# Nanobody design against a Clostridium TipAS domain

The target was a TipAS antibiotic-recognition domain-containing protein from Clostridium.

Target sequence: MKGDEVFTLFDKLYIEAYKKEHGKEVEKIYKNNIYKEIYKNVSKYTKQDWQNLKERLNYIYEDMIVLMDRDPGSVSVQALVEELRKYYSDSFYKCDLIMFRALGRLYIEDKSFREKINHKKDGLAEFLSEAIEIYCDIHENRL

Starting nanobody, numbered sequentially rather than by an antibody scheme: QVQLQESGGGLVQPGGSLRLSCAASGTDLSINAVGWYRQAPGKERELVASIISGGVTIYAESVEGRFTISRDNVKNTLYLQMNSLKPEDTAMYYCRDNIYVSWGQGTQVTVSS

Folding the sequences together gives this model.
Amino acid sequence: MKGDEVFTLFDKLYIEAYKKEHGKEVEKIYKNNIYKEIYKNVSKYTKQDWQNLKERLNYIYEDMIVLMDRDPGSVSVQALVEELRKYYSDSFYKCDLIMFRALGRLYIEDKSFREKINHKKDGLAEFLSEAIEIYCDIHENRL
Amino acid sequence: QVQLQESGGGLVQPGGSLRLSCAASGTDLSINAVGWYRQAPGKERELVASIISGGVTIYAESVEGRFTISRDNVKNTLYLQMNSLKPEDTAMYYCRDNIYVSWGQGTQVTVSS
């Protein structure tokens, strides 16, 4: 994944997160702050950094495939979902629950994204989407 | 720079035990997701066991109940206790820090009568 692809992903996540229910001026300030953070992070990455980021994400998906026959709300699956959220927070911008829930929905609502993920293993996009929804429900209720 | 050094491999008979160690520097095994992987000749590298968020452990089905992953946060060292070893466990074993995607040279485990 390259810098331009990260901004494209964020645009899709932002649209998914805020498609119907939020005030435009608050959304603009929030969006601009996240763009600034993404730019700050990705502008420093070398070719090797991008390769490492790609491999880190791939290994998270591979581990998820090992767990696909388990309950998506199980301790092991939820811990791996936490690793996925940390991947985005460490690499690009602080991935809050609003944006993370949007990612889970994007896995099944964006045809291109869904097909890319399910190419790795049939049903993976649906499993990830369900596991992320559960993760976000759990963490929102703990506030 | 992340550096990982595996040790503890060897030749063992079926039913035997080995304990692998992975000494780490340049990364903090107490907070990062870490794991053991293995590669037999002519096969893809595969997950054996990992420790992820909250100290949760994951095991491949083929080793569950026989292998135990653990870490010593003071020594910054990852361990794999391997019991009831089978010829199918023969492979080069690698530890990996999931953040930096760094691999050591590995340690050979050979299970043969």

All structures and binding changes described here were computer predictions, not laboratory measurements.

## Trial 1: I99→Y

Replacing I99 in CDR3 with tyrosine raised predicted affinity. The isoleucine had only grazed the target's R56 and D90, whereas the tyrosine packed against R56. An aromatic ring offers a broad face to an arginine's long side chain and flat, charged head, which probably explains the gain. This variant became the parent sequence.

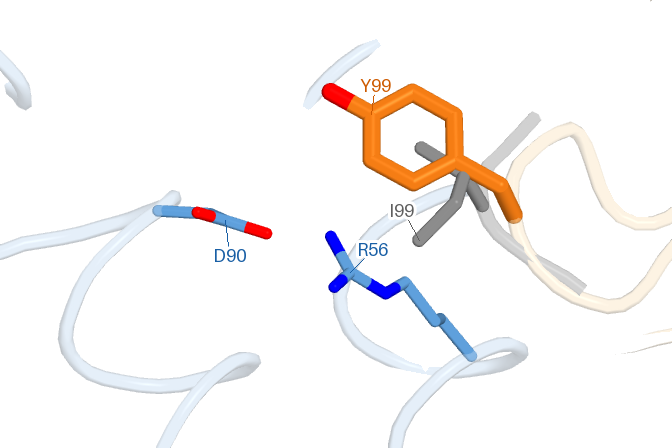
I99→Y beside target R56 and D90, with the old side chain in gray, the new one in orange and target residues in blue. Throughout, dashed lines are the polar contacts of just the one model drawn; the description keeps to bonds found in a majority of the models.

## Trial 2: I52→F

With I52→F in CDR2, computed binding went down. Phenylalanine lay against the same target residues as isoleucine had, A79, L80 and E83, and the binder's A33 and I58 gained contacts with target E83 and S76, respectively. However, the neighbouring binder residue S53 lost its packing on target E82 and a hydrogen bond to E83. The larger ring may have shifted the loop on this helix. I52 was retained.

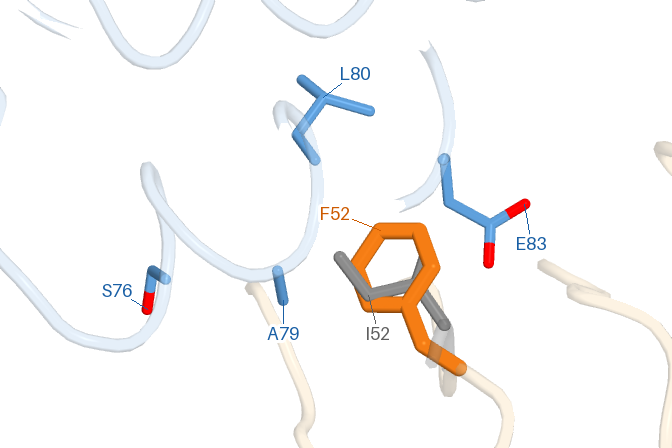
I52→F with target S76, A79, L80 and E83.

## Trial 3: I58→T + N98→E + Y99→N

Predicted affinity fell sharply with I58→T + N98→E + Y99→N, and the variant had no reliable binding pose. In the parent sequence, I58 of CDR2 rested on target L67, while in CDR3, N98 lay at the edge of target R56 and D63 and Y99 packed on R56. Losing hydrophobic surface at 58, losing the ring at 99 or bringing an acid near target D63 could each have contributed. None of the replacements was kept.

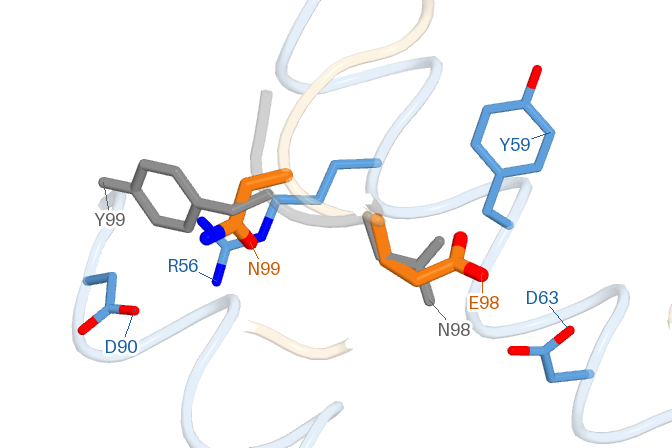
Y99→N and N98→E, overlaid on the parent's pose, with target R56, Y59, D63 and D90.

## Trial 4: S53→T + Y59→F + Y99→E

The combination S53→T + Y59→F + Y99→E was predicted to be highly damaging, and the complex could not be modelled with confidence. In CDR2, S53 had hydrogen-bonded to target E83, and the binder's Y59 had made a backbone hydrogen bond with target R70. A glutamate at 99 might seem a natural partner for target R56, but it removed the ring and put a negative charge in the vicinity of target D90. The individual effects could not be separated, and the parent sequence stood.

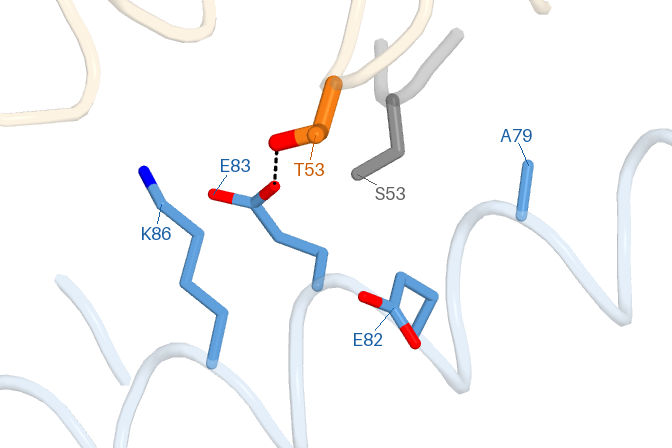
S53→T with target A79, E82, E83 and K86.

## Trial 5: Y59→F + N98→G + Y99→H

Together, Y59→F + N98→G + Y99→H were predicted to be tolerated, with computed binding about unchanged. H99 hydrogen-bonded to target R56, where tyrosine had packed, and G98 kept only a faint contact with that arginine. The binder's F59 no longer made the backbone hydrogen bond to target R70, and framework W103 lost a hydrogen bond to the target's Y59.

Histidine may have stood in for tyrosine as another ring able to engage arginine. The result also suggested that Y59→F was not the main problem in trial 4. The parent sequence was kept.

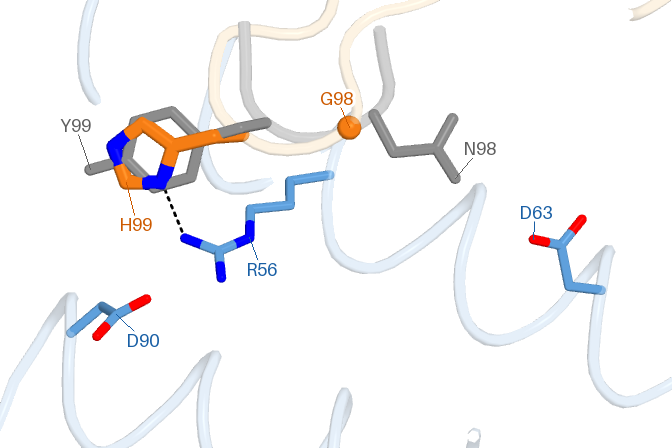
Y99→H and N98→G with target R56, D63 and D90.

## Trial 6: Y100→S

The modelled interface deteriorated severely after the single CDR3 replacement Y100→S, leaving no dependable pose. Y100 had made only marginal contact with target N52, so the contacts did not explain a loss of this size. A large side chain here might help shape the loop. The serine was discarded.

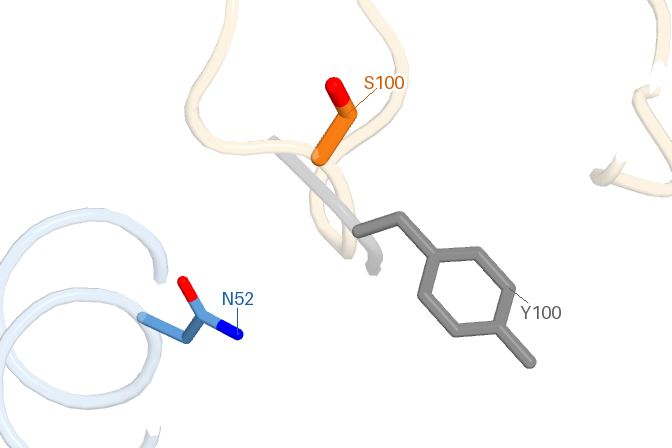
Y100→S with target N52.

## Trial 7: I52→V + S53→R + V56→L

Computed binding went down steeply with I52→V + S53→R + V56→L, all in CDR2, and no convincing pose emerged. The binder's I52 and V56 had covered a largely nonpolar stretch of target helix formed by V75, A79 and L80, with S53 bonded to target E83 alongside. Shrinking one aliphatic side chain and enlarging the other may have spoiled the fit. Arginine could in principle pair with E83, but it is far bulkier than serine and target K86 was nearby. The set was dropped.

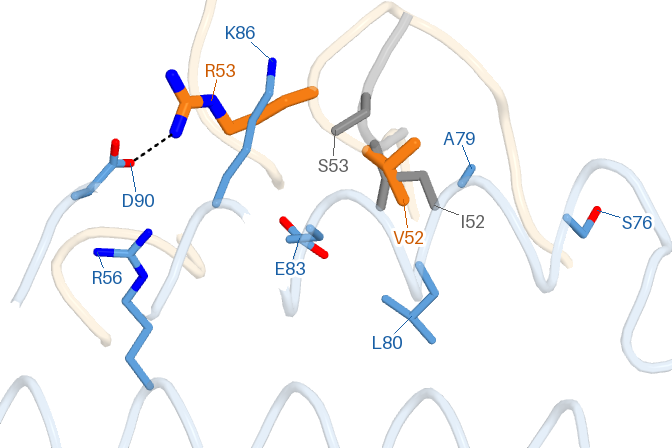
S53→R and I52→V with target R56, S76, A79, L80, E83, K86 and D90.

## Trial 8: L29→F + S53→N + Y99→D

A large decrease in predicted affinity followed L29→F + S53→N + Y99→D, and the binder's placement became uncertain. L29 in CDR1 had no consistent contact with the target. The other replacements altered the serine that bonded to target E83 and the ring that covered target R56. As in trial 4, a change at 53 came together with an acid at 99, so either could have been responsible. The parent sequence was unchanged.

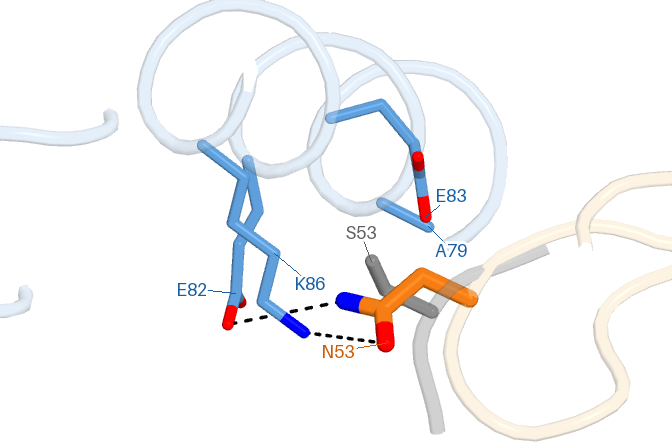
S53→N with target A79, E82, E83 and K86.

## Trial 9: N32→H + A33→L + V101→T

Predicted affinity increased with N32→H + A33→L in CDR1 and V101→T in CDR3. Position 32 made no steady target contact before or after. L33 reached lightly toward target I60, D63, L80 and E83, where alanine had only brushed E83. T101 packed on target N52 and R56, whereas valine had packed on E55, R56 and Y59.

Elsewhere, the binder's Y37 came to rest on target Y59, S50 hydrogen-bonded to target D63, and N98 hydrogen-bonded to the backbone of target R56. A close approach of like charges, binder E61 and target D69, disappeared, while binder S53 lost its packing on E82 and a hydrogen bond to E83. The binder seemed to have settled more closely onto the helix carrying Y59 and D63, though no single replacement could be credited. All three entered the parent sequence.

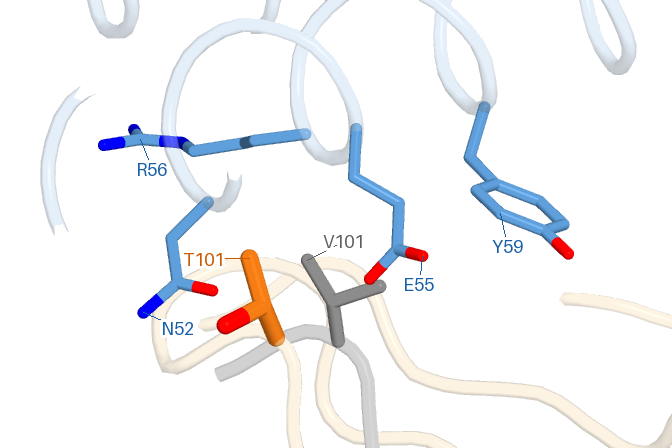
V101→T with target N52, E55, R56 and Y59.

## Trial 10: S50→D + S53→D + T101→D

Introducing S50→D + S53→D + T101→D made predicted affinity fall a long way, with no trustworthy pose remaining. S50 in CDR2 had hydrogen-bonded to target D63, S53 had been loosely next to target E83 and K86, and T101 had packed on target N52 and R56. The new aspartates would lie near target D63, E83 and E55, respectively, so charge repulsion was a plausible cause. None was carried forward.

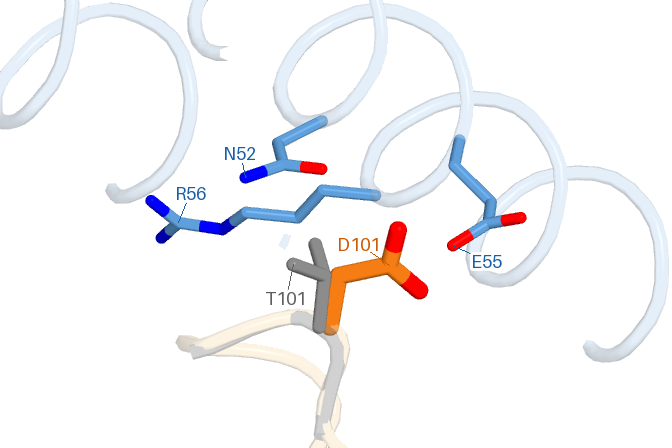
T101→D, overlaid on the parent's pose, with target N52, E55 and R56.

## Trial 11: G55→E + R96→Y + Y100→R

The modelled interface improved with G55→E in CDR2 and R96→Y + Y100→R in CDR3. Binder positions 55 and 100 had no steady target contact in either design. Y96 still packed on target Y59 but gave up the salt bridge that arginine had made with target E55. That glutamate instead gained a hydrogen bond from the binder's W103 and packing from T101, which left target R56. Binder E61 moved close to target D69 again.

Ring-to-ring packing at 96 and the new contacts around target E55 may have outweighed the lost salt bridge, although no replacement was tested alone. In contrast to serine in trial 6, arginine at 100 was accommodated, perhaps because it too is large. This variant became the parent sequence.

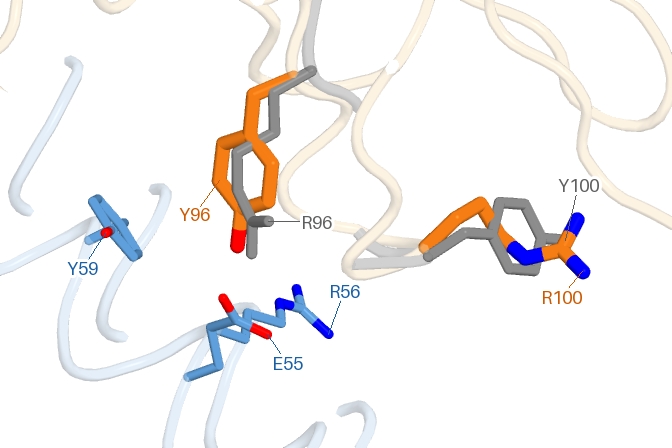
R96→Y and Y100→R with target E55, R56 and Y59.

## Trial 12: I58→V + Y96→H + N98→Q

Although chemically modest, I58→V + Y96→H + N98→Q sent computed binding far down, and the pose could no longer be defined. Valine would have less reach toward target L67, and histidine would offer target Y59 a smaller, more polar ring. Glutamine would extend the amide of N98, the residue that had packed on target R56 and bonded to its backbone. Any of these might have mattered, and the parent sequence was retained.

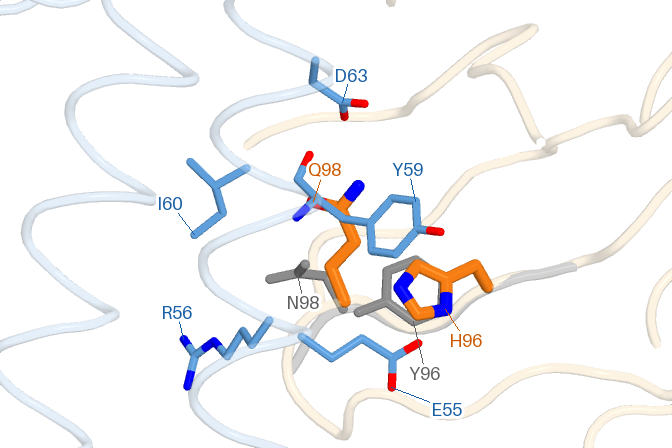
N98→Q and Y96→H, overlaid on the parent's pose, with target E55, R56, Y59, I60 and D63.

## Trial 13: S50→T + V56→M + N98→H

The modelled interface deteriorated greatly with S50→T + V56→M + N98→H, and no credible pose was found. The binder's S50 had bonded to target D63, V56 had sat against target V75, S76 and A79, and N98 had bonded to the backbone of target R56. Every replacement added bulk at an existing contact, so crowding was a possible explanation. The set was not adopted.

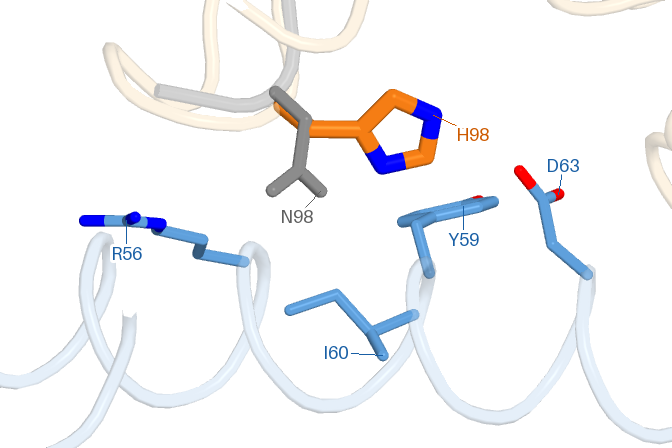
N98→H, overlaid on the parent's pose, with target R56, Y59, I60 and D63.

## Trial 14: Y96→V

On its own, Y96→V was predicted to be very damaging and left the binding pose unresolved. Both tyrosine and the earlier arginine at this position had packed on target Y59. Each has reach and a flat group suited to lying against an aromatic ring, which short, branched valine lacks. Hydrophobicity alone was apparently not enough, and Y96 stayed.

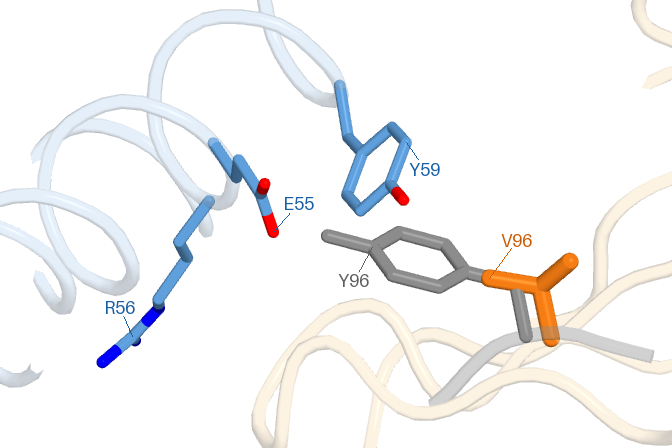
Y96→V with target E55, R56 and Y59.

## Trial 15: L33→S

Predicted affinity decreased drastically with L33→S in CDR1, and the model gave no firm pose. In the current parent sequence, leucine packed against target E83, and in trial 9 it had also approached target I60 and L80. A small polar residue probably left this partly hydrophobic space poorly filled. Alanine had served in earlier designs, so polarity or the changed surroundings may have mattered as well as size. L33 was kept.

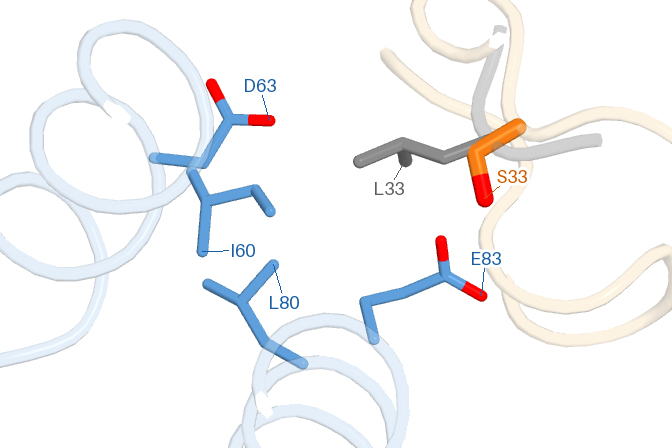
L33→S with target I60, D63, L80 and E83.

## Trial 16: N98→D

Computed binding went down heavily with N98→D, and the binder could not be placed reliably. Aspartate is almost the same shape as asparagine, but it is charged and lacks the amide hydrogen-bond donor. It probably could not maintain the bond to the backbone of target R56, and target D63 may have repelled it. Glycine had been tolerated here in trial 5, but that was before this bond appeared, and glycine added no charge. N98 remained.

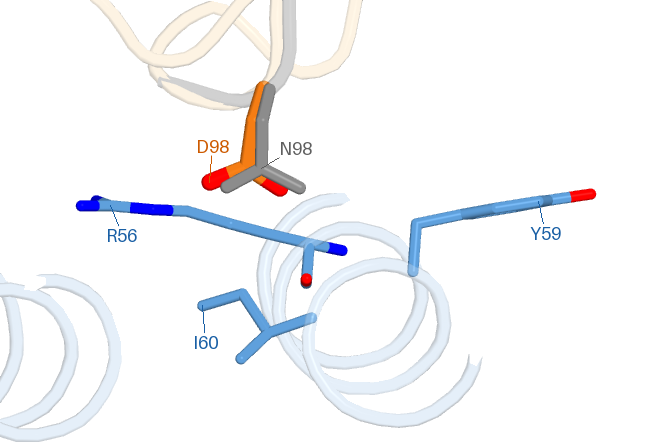
N98→D, overlaid on the parent's pose, with target R56, Y59 and I60.

## Trial 17: I52→P + V56→G + I58→V

With I52→P + V56→G + I58→V, predicted affinity fell markedly and no well-defined pose remained. All three replacements trimmed CDR2 side chains that had covered the target's L67, V75, A79 and L80. Proline and glycine may also have changed the loop's backbone shape. The variant was set aside.

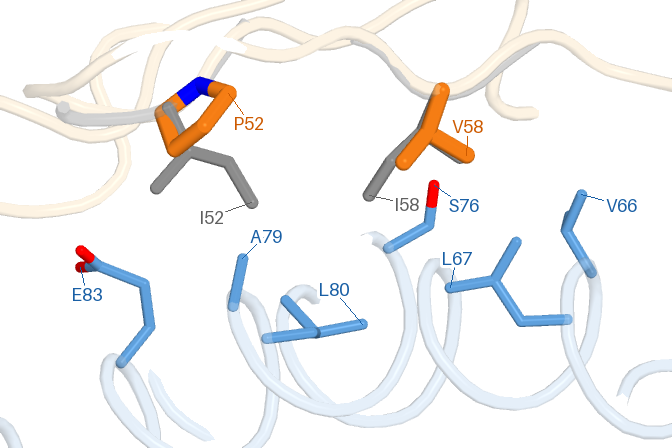
I58→V and I52→P, overlaid on the parent's pose, with target V66, L67, S76, A79, L80 and E83.

## The resulting design

The best design was the one from trial 11, carrying N32→H + A33→L + G55→E + R96→Y + I99→Y + Y100→R + V101→T. Its predicted affinity was far above that of the starting nanobody, although confidence in the modelled interface was only moderate.

Final sequence: QVQLQESGGGLVQPGGSLRLSCAASGTDLSIHLVGWYRQAPGKERELVASIISGEVTIYAESVEGRFTISRDNVKNTLYLQMNSLKPEDTAMYYCYDNYRTSWGQGTQVTVSS

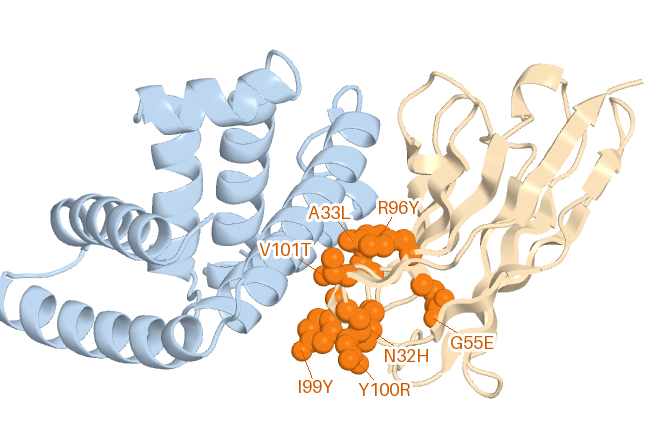
The whole final complex, with the target in pale blue, the binder in pale orange and side chains that differ from the start as orange spheres.

## What the predictions favored

Along the target helix from N52 to L67, the predictions favored a long side chain with a flat group at binder position 96, against target Y59, and a ring at 99, against target R56. Tyrosine filled both roles in the best design. Asparagine was preferred to aspartate at 98, where it bonded to the backbone of target R56. Binder T101 and W103 engaged target N52, E55 and Y59, while the hydroxyl-bearing Y37 and S50 bonded to target D63. The framework also supplied L47 against target D63 and V66, and a salt bridge from E64 to target R70.

On the target surface formed by L67 and the helix from V75 to E83, the predictions favored aliphatic side chains of moderate size: the binder's L33, I52, V56 and I58. Single replacements supported this at 33 and 52, while the evidence at 56 and 58 came only from combinations.

The clearest things to avoid in the binder were phenylalanine at 52, serine at 33, valine at 96, aspartate at 98 and serine at 100, the last despite that position's minimal contact. Acids at 50, 53, 99 and 101 appeared only in combinations with much lower predicted affinity. That pattern suggested, without proving, that negative charge should be kept away from the target's E55, D63, E83 and D90.